Scientist: One helical aspartate on this DUF1330 domain-containing protein from Sphingosinicellaceae is surrounded by antibody side chains, so I start there.

The target sequence, possibly a single domain, is: MDSDGPHYLLVSAKVSDRAKMGAYAKALADSGLYARHGGFYRFIGQPCADMESWDGSSIVCAEFPSRSAAEAFWHSAEYQNDIKPLRDGAGTFHVALFPAAPTKATVKA

The starting antibody Fv is: VH: EVQLVESGGGLIQPGGSLRLSCAASGLTISENFLSWVRQAPGKGLEWVSVIYLTGRAYYADSVKGRFTISRDNSKNTLYLQMNSLRAEDTAVYYCARTTDKGFSWGQGTLVTVSS VL: DIQMTQSPSSLSASVGDRVTITCQASQDIRKFLNWYQQKPGKAPKLLIYDATKLETGVPSRFSGSGSGTDFTFTISSLQPEDIATYYCQQQYSRLVTFGQGTRLEIK

This is the structural model for those sequences.
């Protein structure tokens, strides 16, 4: 069940070094690594409105087709050794993986 | 406009060493993935090496332990140090910028390894 | 390593002909396949990326299709300037590999 259906890699980031963050973002895009694991952004960036005391973080929500795809992306040697270190010192990051919400069509399909 | 210009090719005896250079303009080598790809005369393309932004490098099995990719960011130049050269290393060596859309190539430099 | 096998190794065709070249991957590479054209004495030039997408400035007579393990490159109406060797290349792995090439000649 946990390996079935879409999963969302959610990143909360507060950026303190825009140049480092930019280099990380460019390298990640140029690598094609998200796409190679079936991932794509559902949304990314700053909120368009503060509805209740938003803490200033940027959010990345990346959808993957399965739990195993998301974990393969995150734990890949390419991401961990060659891409992720580019953001060392660029800010504060919190990252977790979430399953899609159940629906009747999603759960039975 | 982006240009990659390879140099340093030439004739060398087996067991010898040679360093290839790739001068970049229109891009900053420290912000790009850069690769070497070679083509033996009359043969197909063979990927040789890539250097990542962190400086970490990866190599084809055929050249591991003999070739070293490196860069000098102050000169905006990529290098390939080739040691213990063999006849089968004879090829045109291309420098290439790598993105999620494949390679953008230089014009190549010929290395001939012959007695 | 992911092996890429092109077919045919060479072919001759007349101006105006439809030309088809195939590329087979040794494992599922999804859509991560590129096609290059290499003219004699020149560096390879990217024509198609992600199996189907034309690079900027590439004539519309060039096209690509397929996914998974089987891919096809097509020239809809062969032109004299299309004499070249064509290569497929997988970009599914960071250890990229190329097909052996298809030499295209005009009859």
């Amino acid at each position: 069940m946990d390996s079935d259906g879409p999963h969302y890699l959610l990143v909360s980031a507060k950026v303190s070094d825009r140049a480092k963050m930019g280099a990380y973002a460019k390298a990640l895009a140029d690598s094609g690594l998200y796409a190679r694991h079936g991932g794509f952004y559902r949304f990314i960036g700053q909120p368009c409105a503060d509805m209740e005391s938003w803490d200033g973080s940027s959010i990345v929500c990346a959808e993957f087709p399965s739990r195993s795809a998301a974990e393969a992306f995150w734990h890949s040697a390419e991401y961990q050794n060659d891409i992720k270190p580019l953001r060392d010192g660029a800010g504060t990051f919190h990252v977790a993986l979430f399953p899609a919400a159940p629906t009747k069509a999603t759960v039975k399909a | 406009e982006v240009q990659l210009v390879e140099s340093g090719g030439g004739l060398i005896q087996p067991g010898g060493s040679l360093r290839l250079s790739c001068a970049a303009s229109g891009l900053t080598i420290s912000e790009n993935f850069l690769s070497w790809v070679r083509q033996a005369p009359g043969k197909g393309l063979e990927w040789v090496s890539v250097i990542y932004l962190t400086g970490r490098a990866y190599y084809a099995d055929s050249v591991k332990g003999r070739f070293t990719i490196s860069r000098d960011n102050s000169k905006n130049t990529l290098y390939l140090q080739m040691n213990s050269l063999r006849a089968e290393d004879t090829a045109v060596y291309y420098c290439a910028r790598t993105t999620d859309k494949g390679f953008s190539w230089g014009q190549g430099t010929l290395v001939t390894v012959s007695s | 390593d992911i092996q890429m096998t092109q077919s045919p190794s060479s072919l001759s065709a007349s101006v105006g002909d439809r030309v088809t070249i195939t590329c087979q991957a040794s494992q599922d590479i999804r859509k991560f396949l590129n096609w290059y054209q290499q003219k004699p004495g020149k560096a390879p030039k990217l024509l198609i990326y992600d199996a189907t997408k034309l690079e900027t400035g590439v004539p519309s007579r060039f096209s690509g299709s397929g996914s998974g393990t089987d891919f096809t490159f097509t020239i809809s109406s062969l032109q004299p300037e299309d004499i070249a060797t064509y290569y497929c290349q997988q970009q599914y792995s960071r250890l990229v590999t190329f097909g052996q090439g298809t030499r295209l000649e005009i009859k």

What surrounds that aspartate?

Colleague: With each chain numbered sequentially, it is target D82. Heavy-chain R56 and light-chain R94 form salt bridges with it, heavy-chain Y58 donates a hydrogen bond, and heavy-chain Y52 and T54 lie against it. The mostly helical site also includes target K26, D30, R36, E78 and L86. Every structure and outcome here is computed, not measured.

Scientist: The first trial changes Y to N at heavy-chain position 58 and Y to W at light-chain position 92. What happens?

Colleague: The modelled interaction gets weaker. In the starting design, Y58 in CDR-H2 hydrogen-bonds to target D82, and Y92 in CDR-L3 makes a backbone hydrogen bond to target R36. Asparagine may be too short to reach, but the variant cannot be placed reliably, so neither mutation can be singled out.

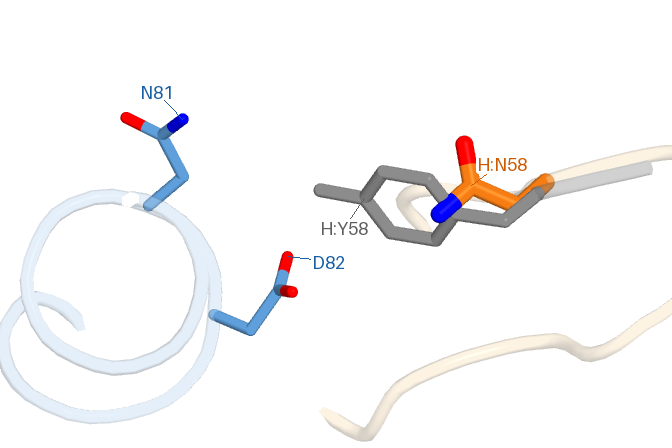
Heavy-chain Y to N at position 58, with the old side chain gray, the new one orange, and target N81 and D82 blue. The close-ups each come from a single predicted structure, whose polar contacts are dashed; a bond that most other predictions lack is treated as absent in the text.

Scientist: What about R to S at heavy-chain position 56, with Y to N at 58?

Colleague: That pair is predicted to bind more weakly, and its pose is uncertain. Serine cannot replace the arginine's salt bridge, so shortening both CDR-H2 side chains probably leaves target D82 short of partners.

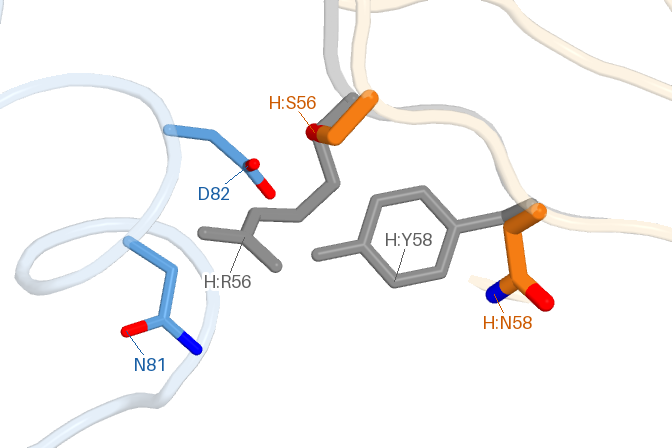
Heavy-chain R to S at position 56 and Y to N at 58, overlaid on the earlier pose by target N81 and D82.

Scientist: And light-chain Q to S at position 91, with S to T at 93?

Colleague: The modelled interaction weakens, with no dependable pose. In CDR-L3, Q91 only grazes target R36 and S93 has no consistent target contact, so contacts do not explain this result.

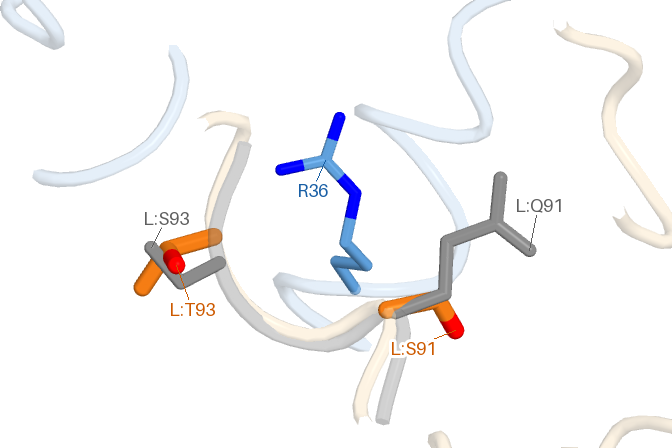
Light-chain Q to S at position 91 and S to T at 93, near target R36.

Scientist: How does heavy-chain L to P at position 53 fare with T to N at 99?

Colleague: It is predicted to bind much more tightly and becomes the working design. Proline keeps leucine's contact with target L86 and may stiffen CDR-H2. In CDR-H3, N99 rests against target D30, which threonine only brushes. Heavy-chain E31 gains packing against target K26, and heavy-chain Y52 takes over target I83 from heavy-chain F33. The mutations share the credit.

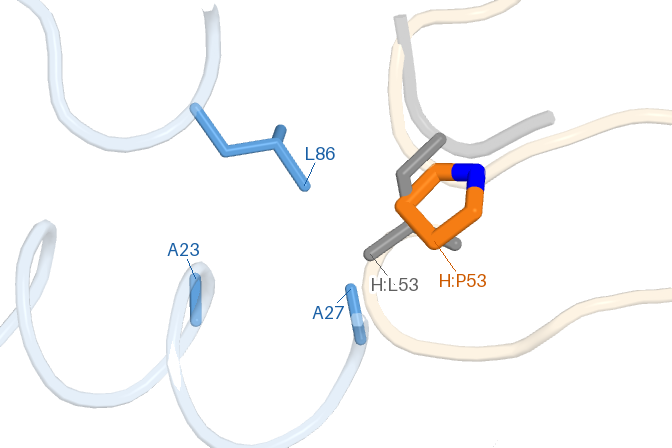
Heavy-chain L to P at position 53, with target A23, A27 and L86.

Scientist: What follows from N to W at heavy-chain position 99 and Y to F at light-chain position 92?

Colleague: The modelled interaction gets weaker. Tryptophan still meets target D30, and phenylalanine skims target R36, as tyrosine does in the working design. Heavy-chain Y52 loses target I83, however, perhaps because the bulky tryptophan shifts the fit.

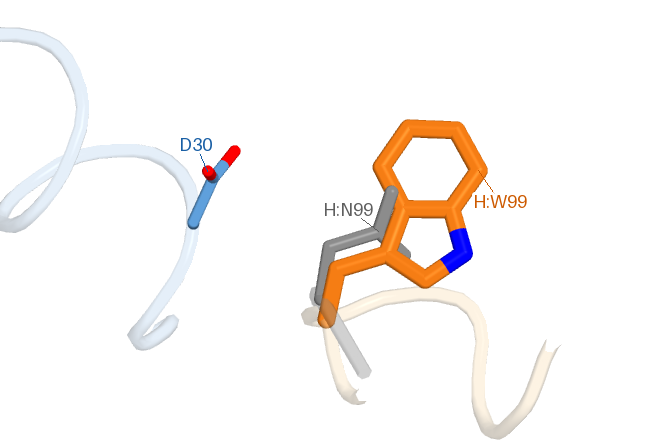
Heavy-chain N to W at position 99, beside target D30.

Scientist: Take D to A at heavy-chain position 100 and F to L at light-chain position 32.

Colleague: This variant is predicted to bind more tightly, and both mutations join the working design. Alanine keeps the backbone-to-backbone hydrogen bond with target D30, and leucine in CDR-L1 covers target A35 and R36 as phenylalanine does. The contacts are unchanged, though removing a negative charge near D30 could ease repulsion.

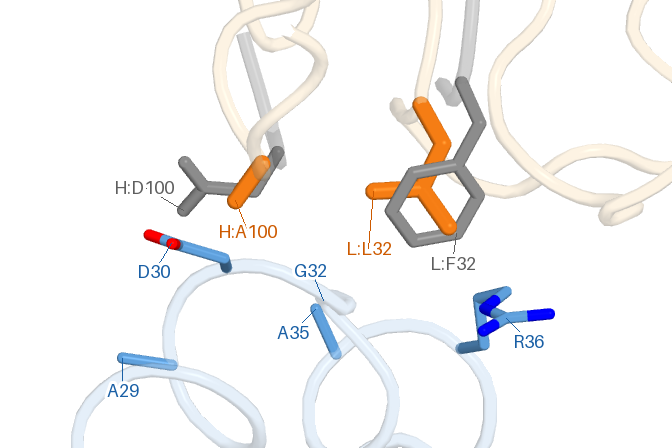
Heavy-chain D to A at position 100 and light-chain F to L at 32, with target D30, A35 and R36.

Scientist: What of heavy-chain N to Y at position 32, with light-chain R to K at 94?

Colleague: Predicted binding is weaker. In CDR-H1, a hydrogen bond to target K26 gives way to simple packing. In CDR-L3, lysine loses arginine's salt bridge to target D82 and only grazes R36 and E78. Positive charge alone may not replace arginine's reach and broad bonding group.

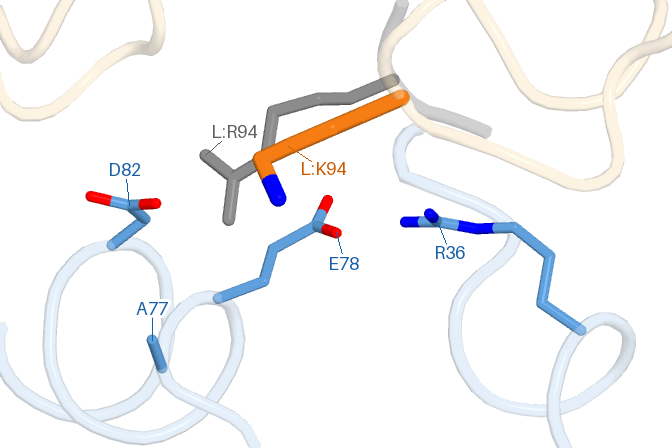
Light-chain R to K at position 94, among target R36, E78 and D82.

Scientist: Suppose the heavy chain takes F to I at position 33 and N to S at 99.

Colleague: The modelled interaction gets stronger, making this the working design. Isoleucine in CDR-H1 keeps target D30 and S31 but gives up A27, while serine hardly meets D30. Heavy-chain R97 gains a salt bridge to D30, and heavy-chain R56 gains contact with target N81. The smaller side chains may make room for that bridge.

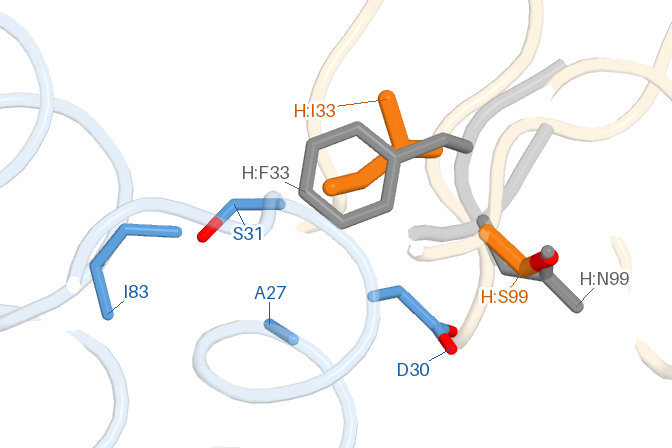
Heavy-chain F to I at position 33 and N to S at 99, with target A27, D30, S31 and I83.

Scientist: And heavy-chain Y to D at position 52, with R to Q at 97?

Colleague: It is predicted to bind far more weakly and has no trustworthy pose. In the working design, Y52 hydrogen-bonds to target E78 and lies against E78, D82 and I83. Aspartate would bring negative charge to that acidic patch, while neutral glutamine cannot keep R97's salt bridge to target D30.

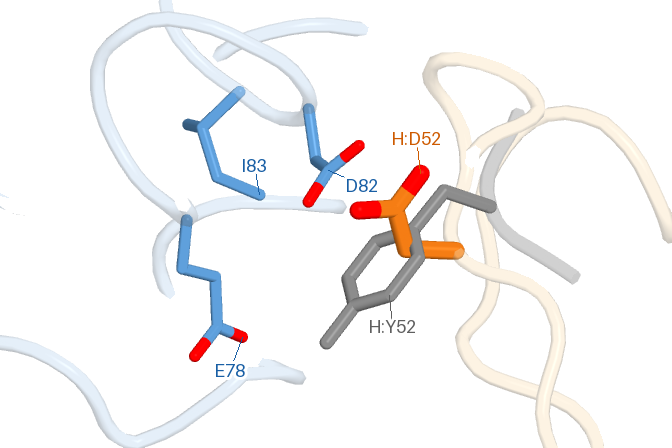
Heavy-chain Y to D at position 52, overlaid on the earlier pose by target E78, D82 and I83.

Scientist: How about heavy-chain Y to I at position 52 and S to T at 99?

Colleague: The modelled interaction gets much weaker. Isoleucine retains only target D82, losing E78 and I83. Threonine, like serine, just brushes target D30, but heavy-chain R97 loses its bridge there. A new salt bridge from light-chain R94 to target E78 apparently cannot compensate.

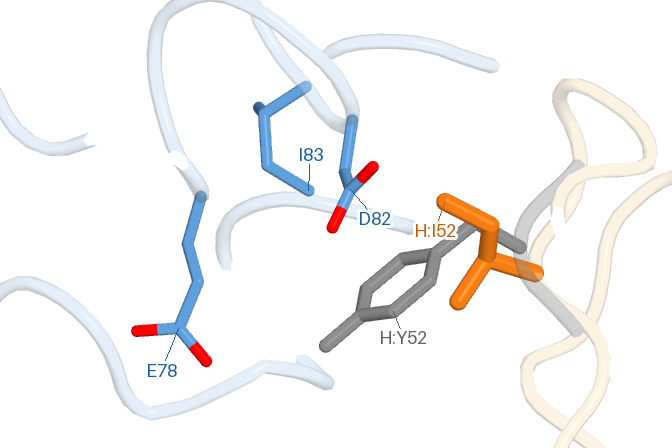
Heavy-chain Y to I at position 52, with target E78, D82 and I83.

Scientist: What does S to Y at heavy-chain position 99 do alongside S to W at light-chain position 93?

Colleague: Predicted binding weakens sharply, and the placement is unreliable. The serines sit at the fringes of target D30 and R36, respectively. Large rings may crowd those spots.

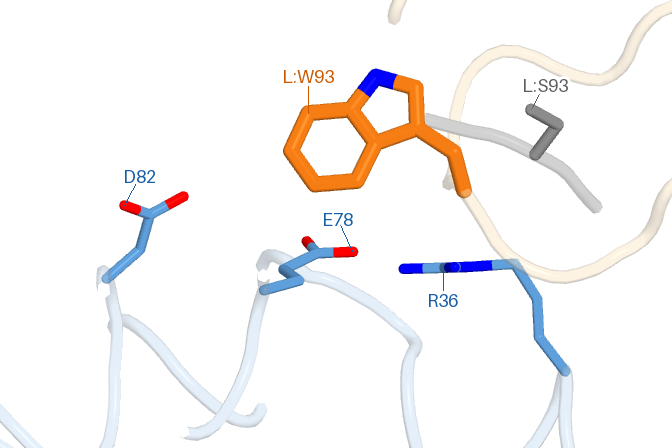
Light-chain S to W at position 93, near target R36, E78 and D82.

Scientist: Consider heavy-chain Y to V at position 52, with R to T at 97.

Colleague: That is predicted to bind more weakly. Valine reaches only target D82, and threonine has no lasting target contact. Removing R97 takes a positive charge away from target K26, but also sacrifices the bridge to D30, and the losses seem to outweigh any relief.

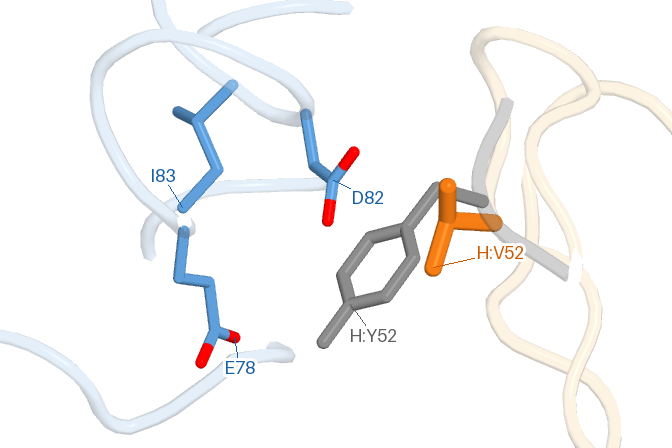
Heavy-chain Y to V at position 52, with target E78, D82 and I83.

Scientist: And T to N at heavy-chain position 98, with S to W at light-chain position 93?

Colleague: The modelled interaction is far weaker. Before and after, position 98 in CDR-H3 only skims target D30, and position 93 skims target R36, so contacts offer no explanation. Both variants carrying W93 fare much worse, which casts suspicion on it without isolating it.

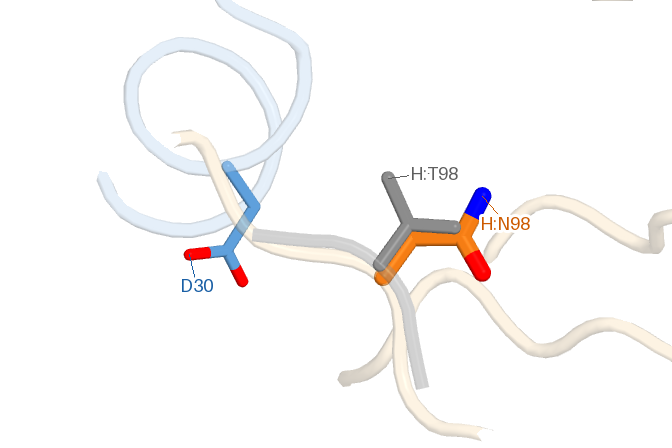
Heavy-chain T to N at position 98, near target D30.

Scientist: What comes of heavy-chain Y to F at position 52 and T to S at 54?

Colleague: The pair is predicted to bind much more weakly. Phenylalanine keeps target D82 and I83 but lacks the hydroxyl that bonds to E78. Serine, a methyl shorter than threonine, keeps D82 but loses target L86. Salt bridges from heavy-chain R97 to target D30 and light-chain R94 to D82 also vanish, suggesting that small deletions can unsettle the wider interface.

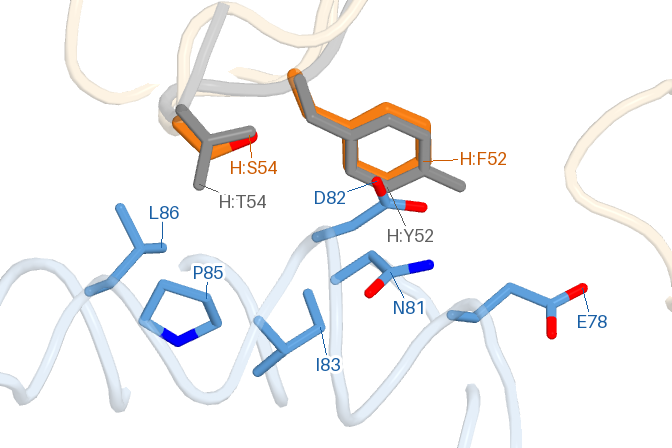
Heavy-chain Y to F at position 52 and T to S at 54, with target E78, D82, I83 and L86.

Scientist: How do heavy-chain P to S at position 53 and light-chain Y to D at 92 fare?

Colleague: The modelled interaction gets much weaker, leaving the pose in doubt. In the working design, proline rests on target L86, while tyrosine lies against target R36 and forms a backbone hydrogen bond with it. Both replacements reduce nonpolar surface, which may matter more than aspartate's possible attraction to R36.

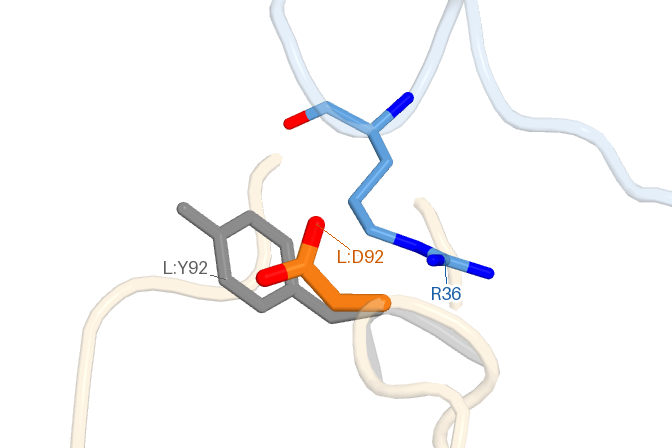
Light-chain Y to D at position 92, overlaid on the earlier pose by target R36.

Scientist: And heavy-chain I to V at position 33, with T to S at 54?

Colleague: Predicted binding is far weaker, with no clear pose. Each mutation removes one carbon, from I33 against target D30 and S31, and from T54 against target D82 and L86. Both spots may need close filling, though neither mutation is tested alone.

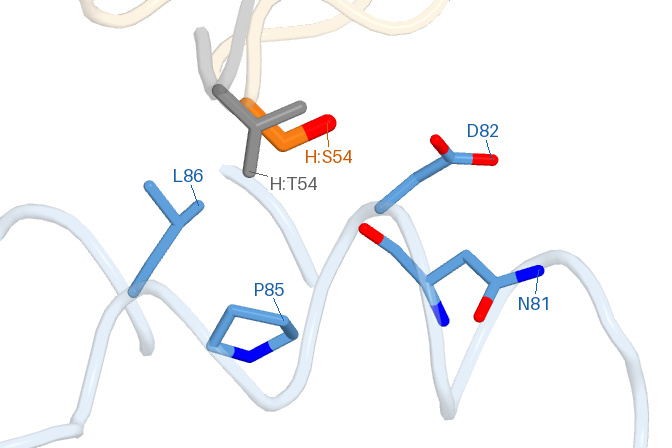
Heavy-chain T to S at position 54, overlaid on the earlier pose by target N81, D82, P85 and L86.

Scientist: Which design is best overall?

Colleague: The one from the eighth trial, predicted to bind much more tightly than the start, with a confidently modelled interface. It carries heavy-chain I33, P53, S99 and A100, plus light-chain L32.

Its sequence is: VH: EVQLVESGGGLIQPGGSLRLSCAASGLTISENILSWVRQAPGKGLEWVSVIYPTGRAYYADSVKGRFTISRDNSKNTLYLQMNSLRAEDTAVYYCARTSAKGFSWGQGTLVTVSS VL: DIQMTQSPSSLSASVGDRVTITCQASQDIRKLLNWYQQKPGKAPKLLIYDATKLETGVPSRFSGSGSGTDFTFTISSLQPEDIATYYCQQQYSRLVTFGQGTRLEIK

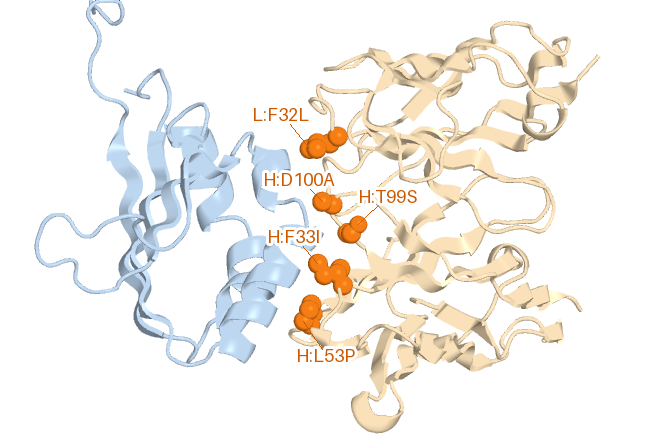
The final complex, with the target pale blue, the binder pale orange and side chains that differ from the start as orange spheres.

Scientist: What does this target want from a binder?

Colleague: Allowing that every mutation comes paired, the predictions favor surrounding target D82 and E78 with long hydrogen-bond donors: tyrosines at heavy-chain 52 and 58, and arginines at heavy-chain 56 and light-chain 94. Target L86 suits proline and threonine at heavy-chain 53 and 54. Around target D30, they favor heavy-chain isoleucine at 33, arginine at 97 and small, uncharged residues at 99 and 100. Heavy-chain N32 supplies a hydrogen bond to target K26, while light-chain L32 and Y92 cover target R36. They disfavor acidic side chains facing the target's acids, large rings at heavy-chain 99 or light-chain 93, and trimming heavy-chain Y52 or T54.